# Designing a nanobody against ribonuclease VapC

The target is the bacterial ribonuclease VapC: MLVDTDVLIWYMRGNRNAFNAIEKKNNFHISVITYIELVQGMRNKMELNALRKSLRNWNVSIIYITEEISAKAMFYVEQHYLSQSIELADVFIGATAVAYGLPLLTGNEKHYKPLKDVRVTRFHP

The starting nanobody, numbered sequentially like the target, is: QVQLVETGGGLVQAGGSLRLSCAASGNTFFNYAMGWFRQAPGKQRELVAAILFFGGADYADSVKGRFTISRDNTKGSVYLQMNSLKPEDTAVYYCAAGELRGDRLVPDYWGRGTQVTVSS

The predicted pose of the binder on its target:
């Protein structure tokens, strides 16, 4: 399971559904893009330290951007270059999910619907 | 409509240990930072420890290394493990729930308090 950034943000805000979704897992994957977005969202050192500890305790596997992921991201952008709603972070996260054959847990299903072969597991906060 | 109930207070000799528990009723744990405050006679209520929903904790300098805050989000409970107790730790201890702003917990809800007395 590749976990999208929004699910982890809901978890850190104390959302019950996010807590239940994450606490049921022995481990899960995140994109390096999700890691960067989470760090950028931390408001102080206490939150950052808690994030680092939580990632270790969950035994999270970070997936870095490979040549295959980059190539797939380029393909997605080229297919949708006339579309005005594709975000770069979503493109790379979707490309990661497809390249690794992982379902993507997200509350942002609309963002991934245009991206071919992304298998979305819908999260409801 | 949040209720916080403290237990585990009592009398203990200096150097001893106590574990305080705070049980929350209602939906206290979700969306709230939790913490412990204490108030000695004639003194202002002071923050002892605070903990975020996902486990980040902060402590007053006077208790660092001796006290440990934790939370069990499944049970809706917050704990304060107090080791190496000193007579200066004698106070009424209050569980609190609220928003963490920087390193300061701003409580919206308080427990009734539990007495901790440390004899020399």
């Amino acid at each position: 399971m590749l976990v999208d950034t929004d699910v982890l943000i809901w978890y850190m805000r104390g959302n019950r559904n996010a807590f239940n979704a994450i606490e049921k897992k022995n481990n899960f994957h995140i994109s390096v893009i999700t890691y960067i977005e989470l760090v950028q969202g931390m408001r102080n050192k206490m939150e950052l330290n808690a994030l680092r500890k939580s990632l270790r305790n969950w035994n999270v596997s970070i997936i870095y951007i490979t040549e295959e992921i980059s190539a797939k991201a380029m393909f997605y952008v080229e297919q949708h270059y006339l579309s005005q709603s594709i975000e770069l972070a979503d493109v790379f996260i979707g490309a990661t999910a497809v390249a690794y054959g992982l379902p993507l847990l997200t509350g942002n299903e609309k963002h991934y619907k245009p991206l071919k072969d992304v298998r979305v597991t819908r999260f409801h906060p | 409509q949040v209720q916080l109930v403290e237990t585990g207070g009592g009398l203990v000799q200096a150097g001893g240990s106590l574990r305080l528990s705070c049980a929350a009723s209602g939906n206290t744990f979700f969306n709230y930072a939790m913490g412990w405050f204490r108030q000695a006679p004639g003194k202002q209520r002071e923050l002892v420890a605070a903990i975020l929903f996902f486990g980040g904790a902060d402590y007053a300098d006077s208790v660092k290394g001796r006290f440990t805050i934790s939370r069990d989000n499944t049970k809706g409970s917050v704990y304060l493990q107090m080791n190496s107790l000193k007579p200066e730790d004698t106070a009424v201890y209050y569980c609190a729930a609220g928003e963490l702003r920087g390193d300061r917990l701003v409580p919206d809800y308080w427990g009734r308090g539990t007495q901790v007395t440390v004899s020399s």

All structures and binding outcomes here come from a structure prediction model rather than from measurement.

## Round 1: p.Phe29Lys + p.Phe54Tyr

With these mutations in CDR1 and CDR2, the modelled interface improves on the starting design. Phe54 lay against the target's Tyr11, Met12, Glu47 and Ala50. Tyr54 keeps an aromatic ring on this largely nonpolar helical surface, touching Met12, Ala50 and Leu51, and its backbone hydrogen-bonds to the target's Ser54. The binder's Tyr32 gains contact with Met12 and a hydrogen bond to Glu47, while its Phe53 reaches Tyr11.

Position 29 makes no stable contact before or after, so Tyr54 is the likelier contributor, though neither change is isolated. This variant becomes the incumbent, the best design so far and the base for further mutations.

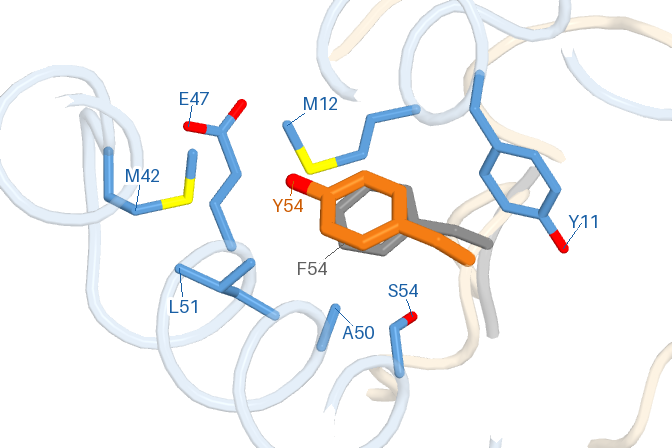
Close-up of p.Phe54Tyr near the target's Met12, Ala50, Leu51 and Ser54, with the old side chain gray, the new one orange and target residues blue. Throughout, dashed lines are the polar contacts of just the one model drawn; the text follows the consensus of the predictions, so the two can differ.

## Round 2: p.Phe30Ile + p.Asp58Glu + p.Leu105Phe

The modelled interface deteriorates sharply, and the incumbent stays. The binder's Phe30 covered the target's Gly14, Arg16 and Phe19, Asp58 touched Met46, and Leu105 had no regular partner. The variant cannot be placed reliably, so its contacts are unknown and no single mutation can be blamed.

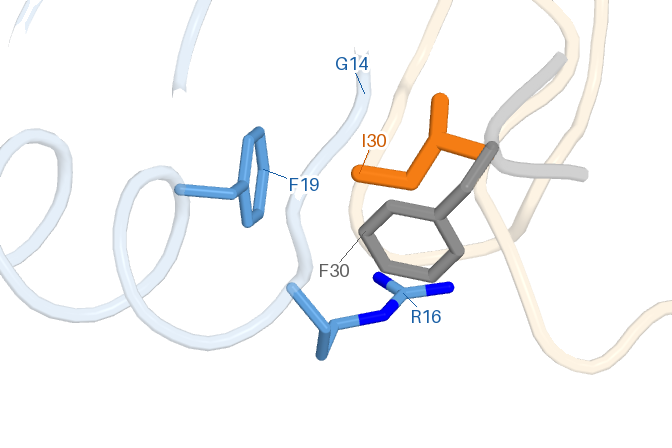
Close-up of p.Phe30Ile beside the target's Gly14, Arg16 and Phe19.

## Round 3: p.Gly26Tyr + p.Tyr32His + p.Tyr54Gln

This combination makes the modelled interface deteriorate severely and is discarded. No dependable binding geometry emerges. Gly26 only grazed the target's Arg16, but both tyrosines lay against Met12, and Tyr32 also touched Arg13 and hydrogen-bonded to Glu47. The shorter histidine may not reach that carboxylate, and glutamine offers no ring to cover nonpolar surface.

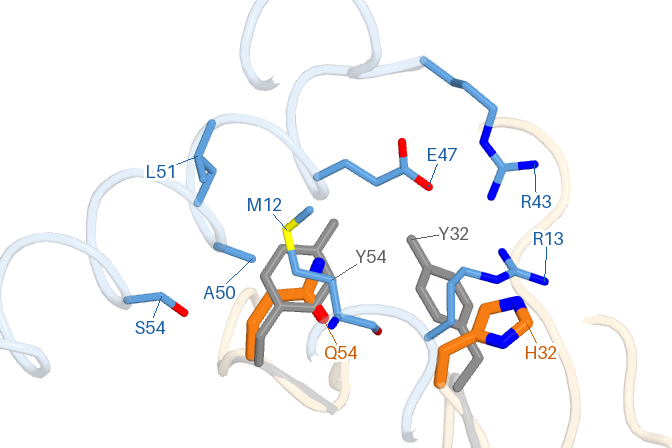
Close-up of p.Tyr54Gln and p.Tyr32His, laid onto the earlier design's pose, with the target's Met12, Arg13, Glu47 and Ala50.

## Round 4: p.Leu52Thr + p.Tyr54Leu + p.Ala57Thr

After these CDR2 mutations, the modelled interface deteriorates greatly, leaving the incumbent in place. Leu52 rested against the target's Met46 and Glu47, and Ala57 just brushed Met46. Shrinking both Leu52 and Tyr54 plausibly removes too much hydrophobic cover, although the position of the variant is too uncertain to confirm it.

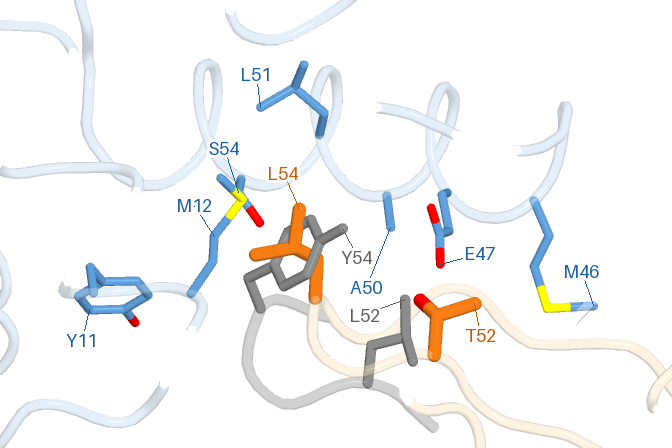
Close-up of p.Tyr54Leu and p.Leu52Thr with the target's Met12, Met46, Glu47 and Ala50.

## Round 5: p.Phe30Ile + p.Phe53Asn + p.Leu105Phe

Here the modelled interface improves, and the variant takes over as incumbent. Ile30 retains the contacts with the target's Gly14, Arg16 and Phe19 and adds a backbone-to-backbone hydrogen bond with Gly14. Phe53 lay against Tyr11, Gly14 and Phe19, whereas Asn53 hydrogen-bonds to the backbone of Tyr11 and Met12, a task well suited to a small amide. The binder's Tyr54 picks up Tyr11, and position 105 still has no consistent contact.

Ile30 and Phe105 also appeared in round 2, so their effect seems to depend on context. Perhaps Ile30 fits well only with the smaller Asn53 beside it.

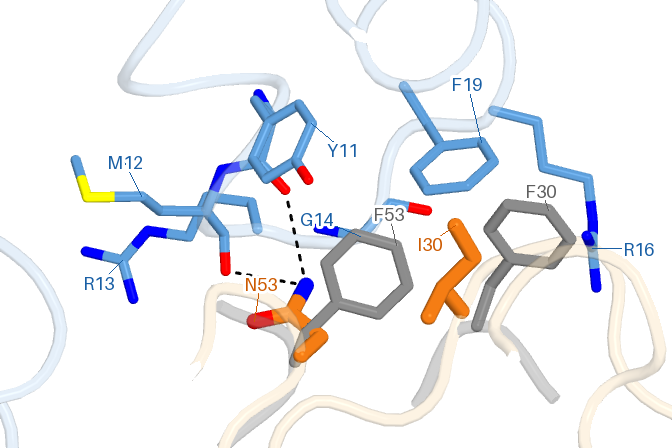
Close-up of p.Phe30Ile and p.Phe53Asn with the target's Tyr11, Met12, Gly14, Arg16 and Phe19.

## Round 6: p.Tyr54Glu + p.Gly56Arg

The modelled interface deteriorates steeply, and neither mutation is kept. Glu54 brings a charge to where a ring covered the target's Tyr11, Met12, Ala50 and Leu51. Arg56 adds bulk where glycine skimmed Met46, Ala50 and Lys53. Either could explain why no convincing complex is predicted.

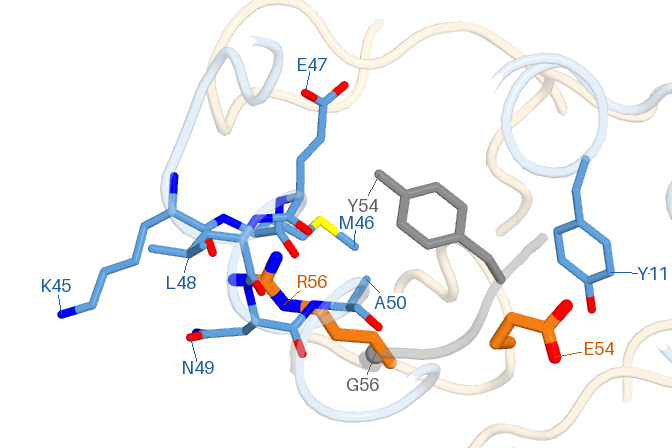
Close-up of p.Tyr54Glu and p.Gly56Arg, laid onto the earlier design's pose, with the target's Tyr11, Met46, Glu47 and Ala50.

## Round 7: p.Ala33Phe + p.Leu52Ile + p.Tyr54Phe

With this trio the modelled interface deteriorates, less drastically than in round 6, and the incumbent holds. Phe54 preserves the tyrosine's contacts and adds the target's Met42 and Glu47. Ile52, which branches closer to the backbone than leucine, keeps Met46 but loses Glu47 and Ala50. Position 33 has no lasting target contact in either form.

Elsewhere, the binder's Tyr32 leaves Met12, Asp58 leaves Met46, and Asn53 loses its bond to Tyr11. Extra contacts at one position evidently need not make a better design.

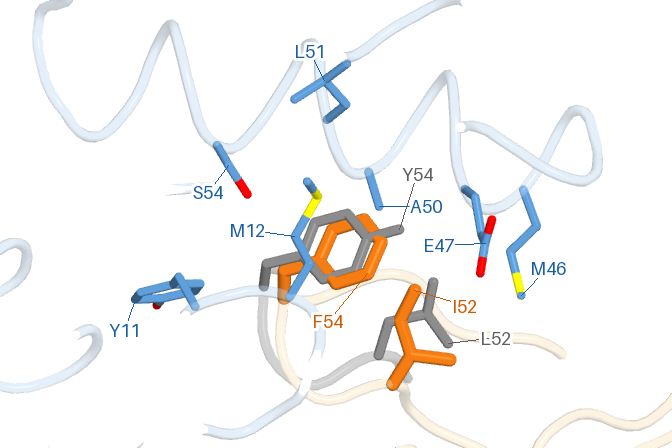
Close-up of p.Tyr54Phe and p.Leu52Ile with the target's Tyr11, Met12, Met46, Glu47 and Ala50.

## Round 8: p.Asp58Glu

The modelled interface is essentially unchanged, so the incumbent keeps Asp58. Either acidic side chain touches the target's Met46, suggesting room for the extra methylene. This mutation alone is therefore an unlikely explanation for round 2, though the background differs.

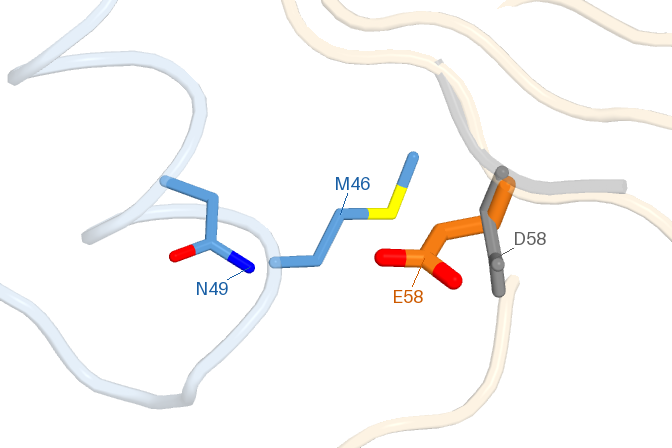
Close-up of p.Asp58Glu near the target's Met46 and Asn49.

## Round 9: p.Lys29Phe + p.Ile30Gly + p.Asn53Phe

A large deterioration of the modelled interface follows, and the variant is dropped. Lys29 lay only at the fringe of the target's Arg13, Gly14 and Arg16. However, Gly30 has no side chain to cover Arg16 and Phe19, and Phe53 cannot replace the amide's hydrogen bonds. Those losses may be why the nanobody finds no clear placement.

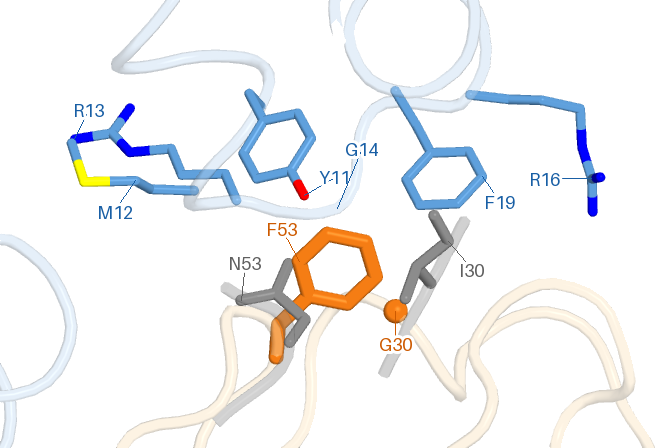
Close-up of p.Asn53Phe and p.Ile30Gly with the target's Tyr11, Met12, Gly14, Arg16 and Phe19.

## Round 10: p.Asp103Asn

This single CDR3 mutation causes the modelled interface to deteriorate dramatically, so Asp103 stays. It made only glancing contact with the target's Asn44 and Lys45, which does little to explain the loss of a reliable complex. Its negative charge may attract Lys45 or help shape CDR3.

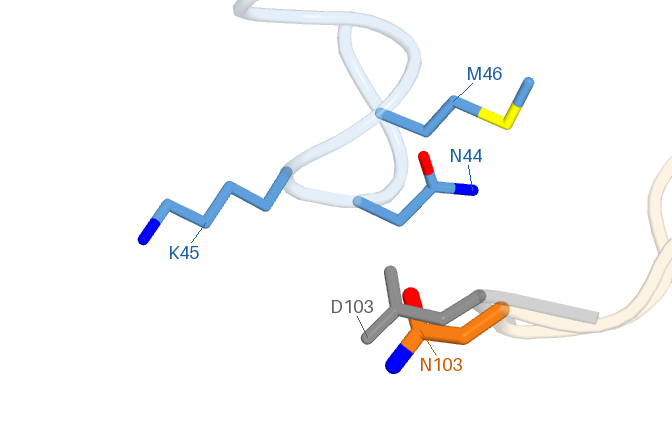
Close-up of p.Asp103Asn beside the target's Asn44, Lys45 and Met46.

## Round 11: p.Asn31Pro

The modelled interface improves, making this the new incumbent. Contacts do not account for the gain: neither residue engages the target consistently, and the binder's Asn53 even loses its bond to the Tyr11 backbone. Proline restricts backbone rotation and may steady CDR1 between Ile30 and Tyr32.

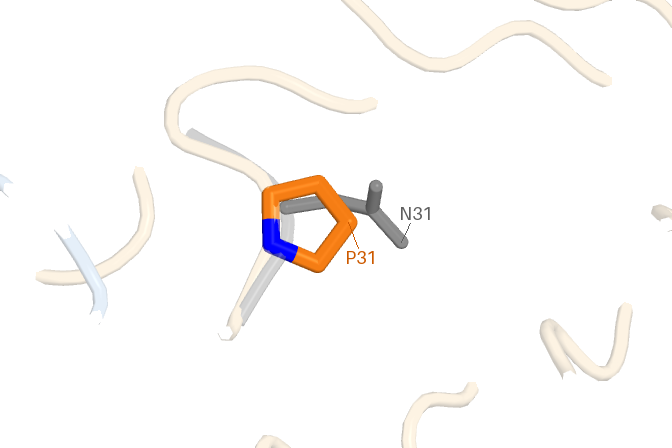
Close-up of p.Asn31Pro, with no target residue near enough to be drawn.

## Round 12: p.Tyr54Leu

On its own, this mutation makes the modelled interface deteriorate heavily, and it is rejected. Tyr54 spanned the target's Tyr11, Met12, Ala50 and Leu51, while the leucine variant has no trustworthy placement. Hydrophobicity alone seems insufficient here. A broad, flat ring is probably needed, consistent with phenylalanine also sitting on this patch.

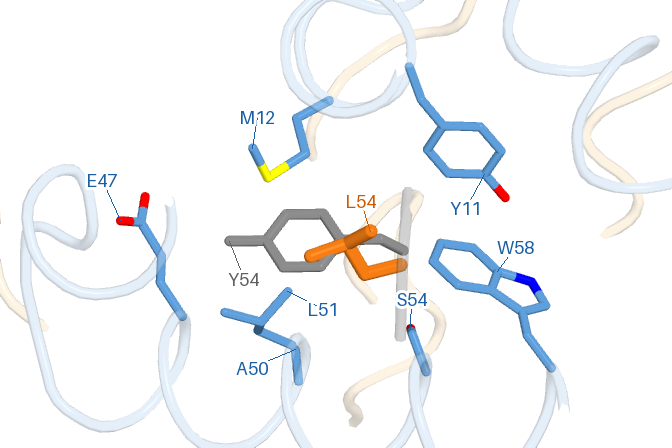
Close-up of p.Tyr54Leu with the target's Tyr11, Met12, Ala50 and Leu51.

## Round 13: p.Ile30Leu + p.Asn53Asp + p.Gly55Ser

Again the modelled interface deteriorates sharply, and the incumbent is retained. The variant's geometry is unresolved, leaving several possible causes. Leu30 changes the shape presented to the target's Gly14, Arg16 and Phe19. Asp53 lacks the amide donor that probably bonded to the Met12 backbone, and Ser55 adds a side chain close to Ala50.

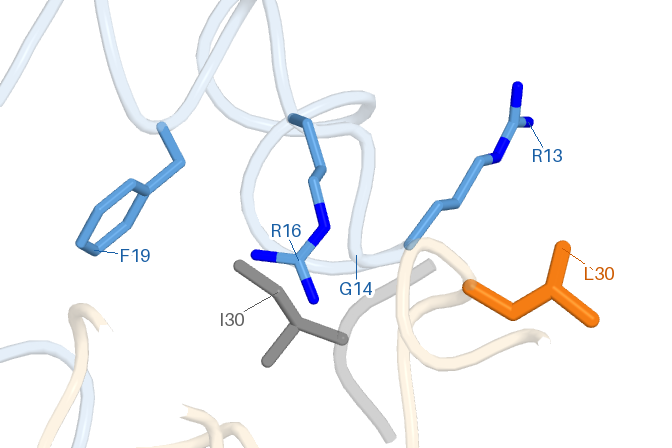
Close-up of p.Ile30Leu, laid onto the earlier design's pose, with the target's Gly14, Arg16 and Phe19.

## Round 14: p.Gly56Ile

Isoleucine makes the modelled interface deteriorate profoundly, so glycine remains. Gly56 lightly touched the target's Met46, Ala50 and Lys53, and the variant yields no credible complex. As with arginine in round 6, a large side chain may crowd the helix or disfavor the CDR2 turn.

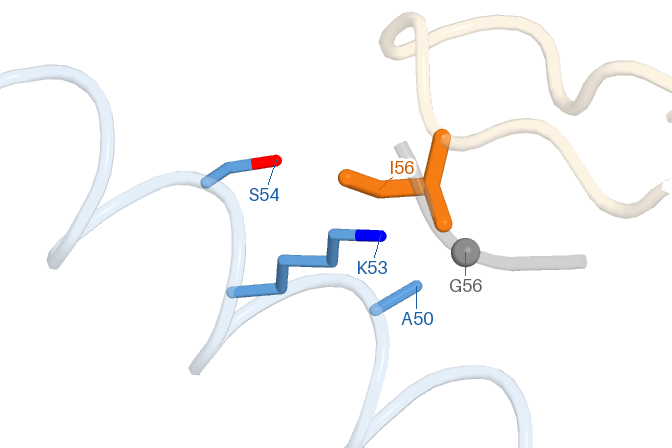
Close-up of p.Gly56Ile facing the target's Ala50, Lys53 and Ser54.

## Round 15: p.Asn27Thr

With threonine the modelled interface improves, and the mutation joins the incumbent. Asn27 hydrogen-bonded to the target's Arg16 in the starting design but by now only grazes it. Thr27 restores a hydrogen bond, perhaps because its compact, hydroxyl-bearing side chain better suits the altered CDR1.

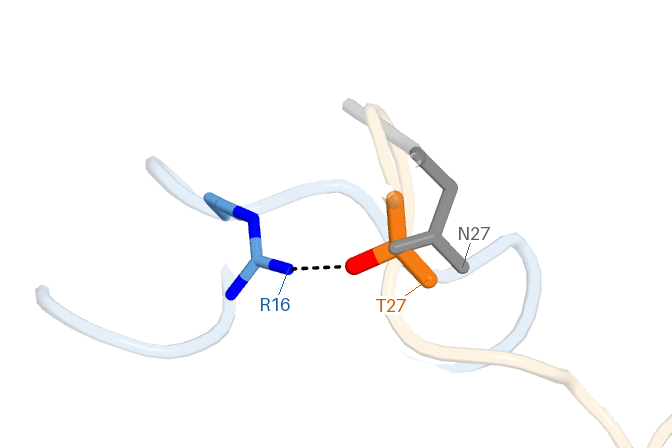
Close-up of p.Asn27Thr beside the target's Arg16.

## Round 16: p.Lys29Arg + p.Tyr32Arg + p.Leu100Ala

The modelled interface deteriorates drastically, and the incumbent stands. Lys29 touched the target's Gly14, Tyr32 engaged Met12 and Glu47, and Leu100 in CDR3 lay against Met46 and Glu47. Arg32 could in principle pair with Glu47, but it removes a ring and brings positive charge near Arg13, while Ala100 gives up nonpolar bulk. Without a reliable complex, these explanations remain tentative.

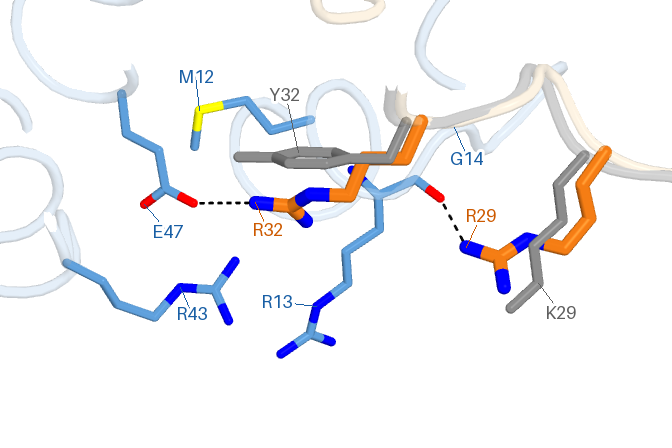
Close-up of p.Tyr32Arg and p.Lys29Arg with the target's Met12, Arg13, Gly14 and Glu47.

## What the predictions favor

The best design is the incumbent from round 15, carrying p.Asn27Thr + p.Phe29Lys + p.Phe30Ile + p.Asn31Pro + p.Phe53Asn + p.Phe54Tyr + p.Leu105Phe. Its modelled interface improves greatly on the start, although confidence in it is moderate.

Its sequence is: QVQLVETGGGLVQAGGSLRLSCAASGTTKIPYAMGWFRQAPGKQRELVAAILNYGGADYADSVKGRFTISRDNTKGSVYLQMNSLKPEDTAVYYCAAGELRGDRFVPDYWGRGTQVTVSS

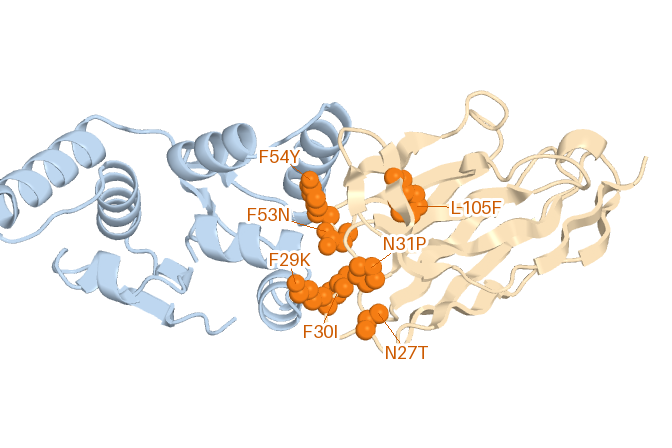
The whole final complex, with the target pale blue, the binder pale orange and side chains that differ from the start as orange spheres.

In CDR2, the predictions favor an aromatic ring at position 54, preferably tyrosine, over the target's Tyr11, Met12, Ala50 and Leu51. Beside it, Asn53 supplies an amide for the Met12 backbone, and Gly56 leaves room for the helix. The target's Met46 is covered by the binder's Leu52 and Leu100, with either acidic residue tolerated at position 58.

In CDR1, they favor Thr27 bonding to the target's Arg16, Ile30 against Gly14, Arg16 and Phe19, proline at position 31, and Tyr32 linking Met12 with Glu47. The binder's framework Asn73 also touches Phe19, while Gly102 and Asp103 in CDR3 meet the target's Asn44. Support for Ile30, Tyr32, Leu52, Asn53 and Leu100 rests on contacts and combined mutations only.

The clearest things to avoid, each tested alone, are leucine in place of the ring at binder position 54, a bulky residue such as isoleucine at 56, and exchanging the charged Asp103 for asparagine.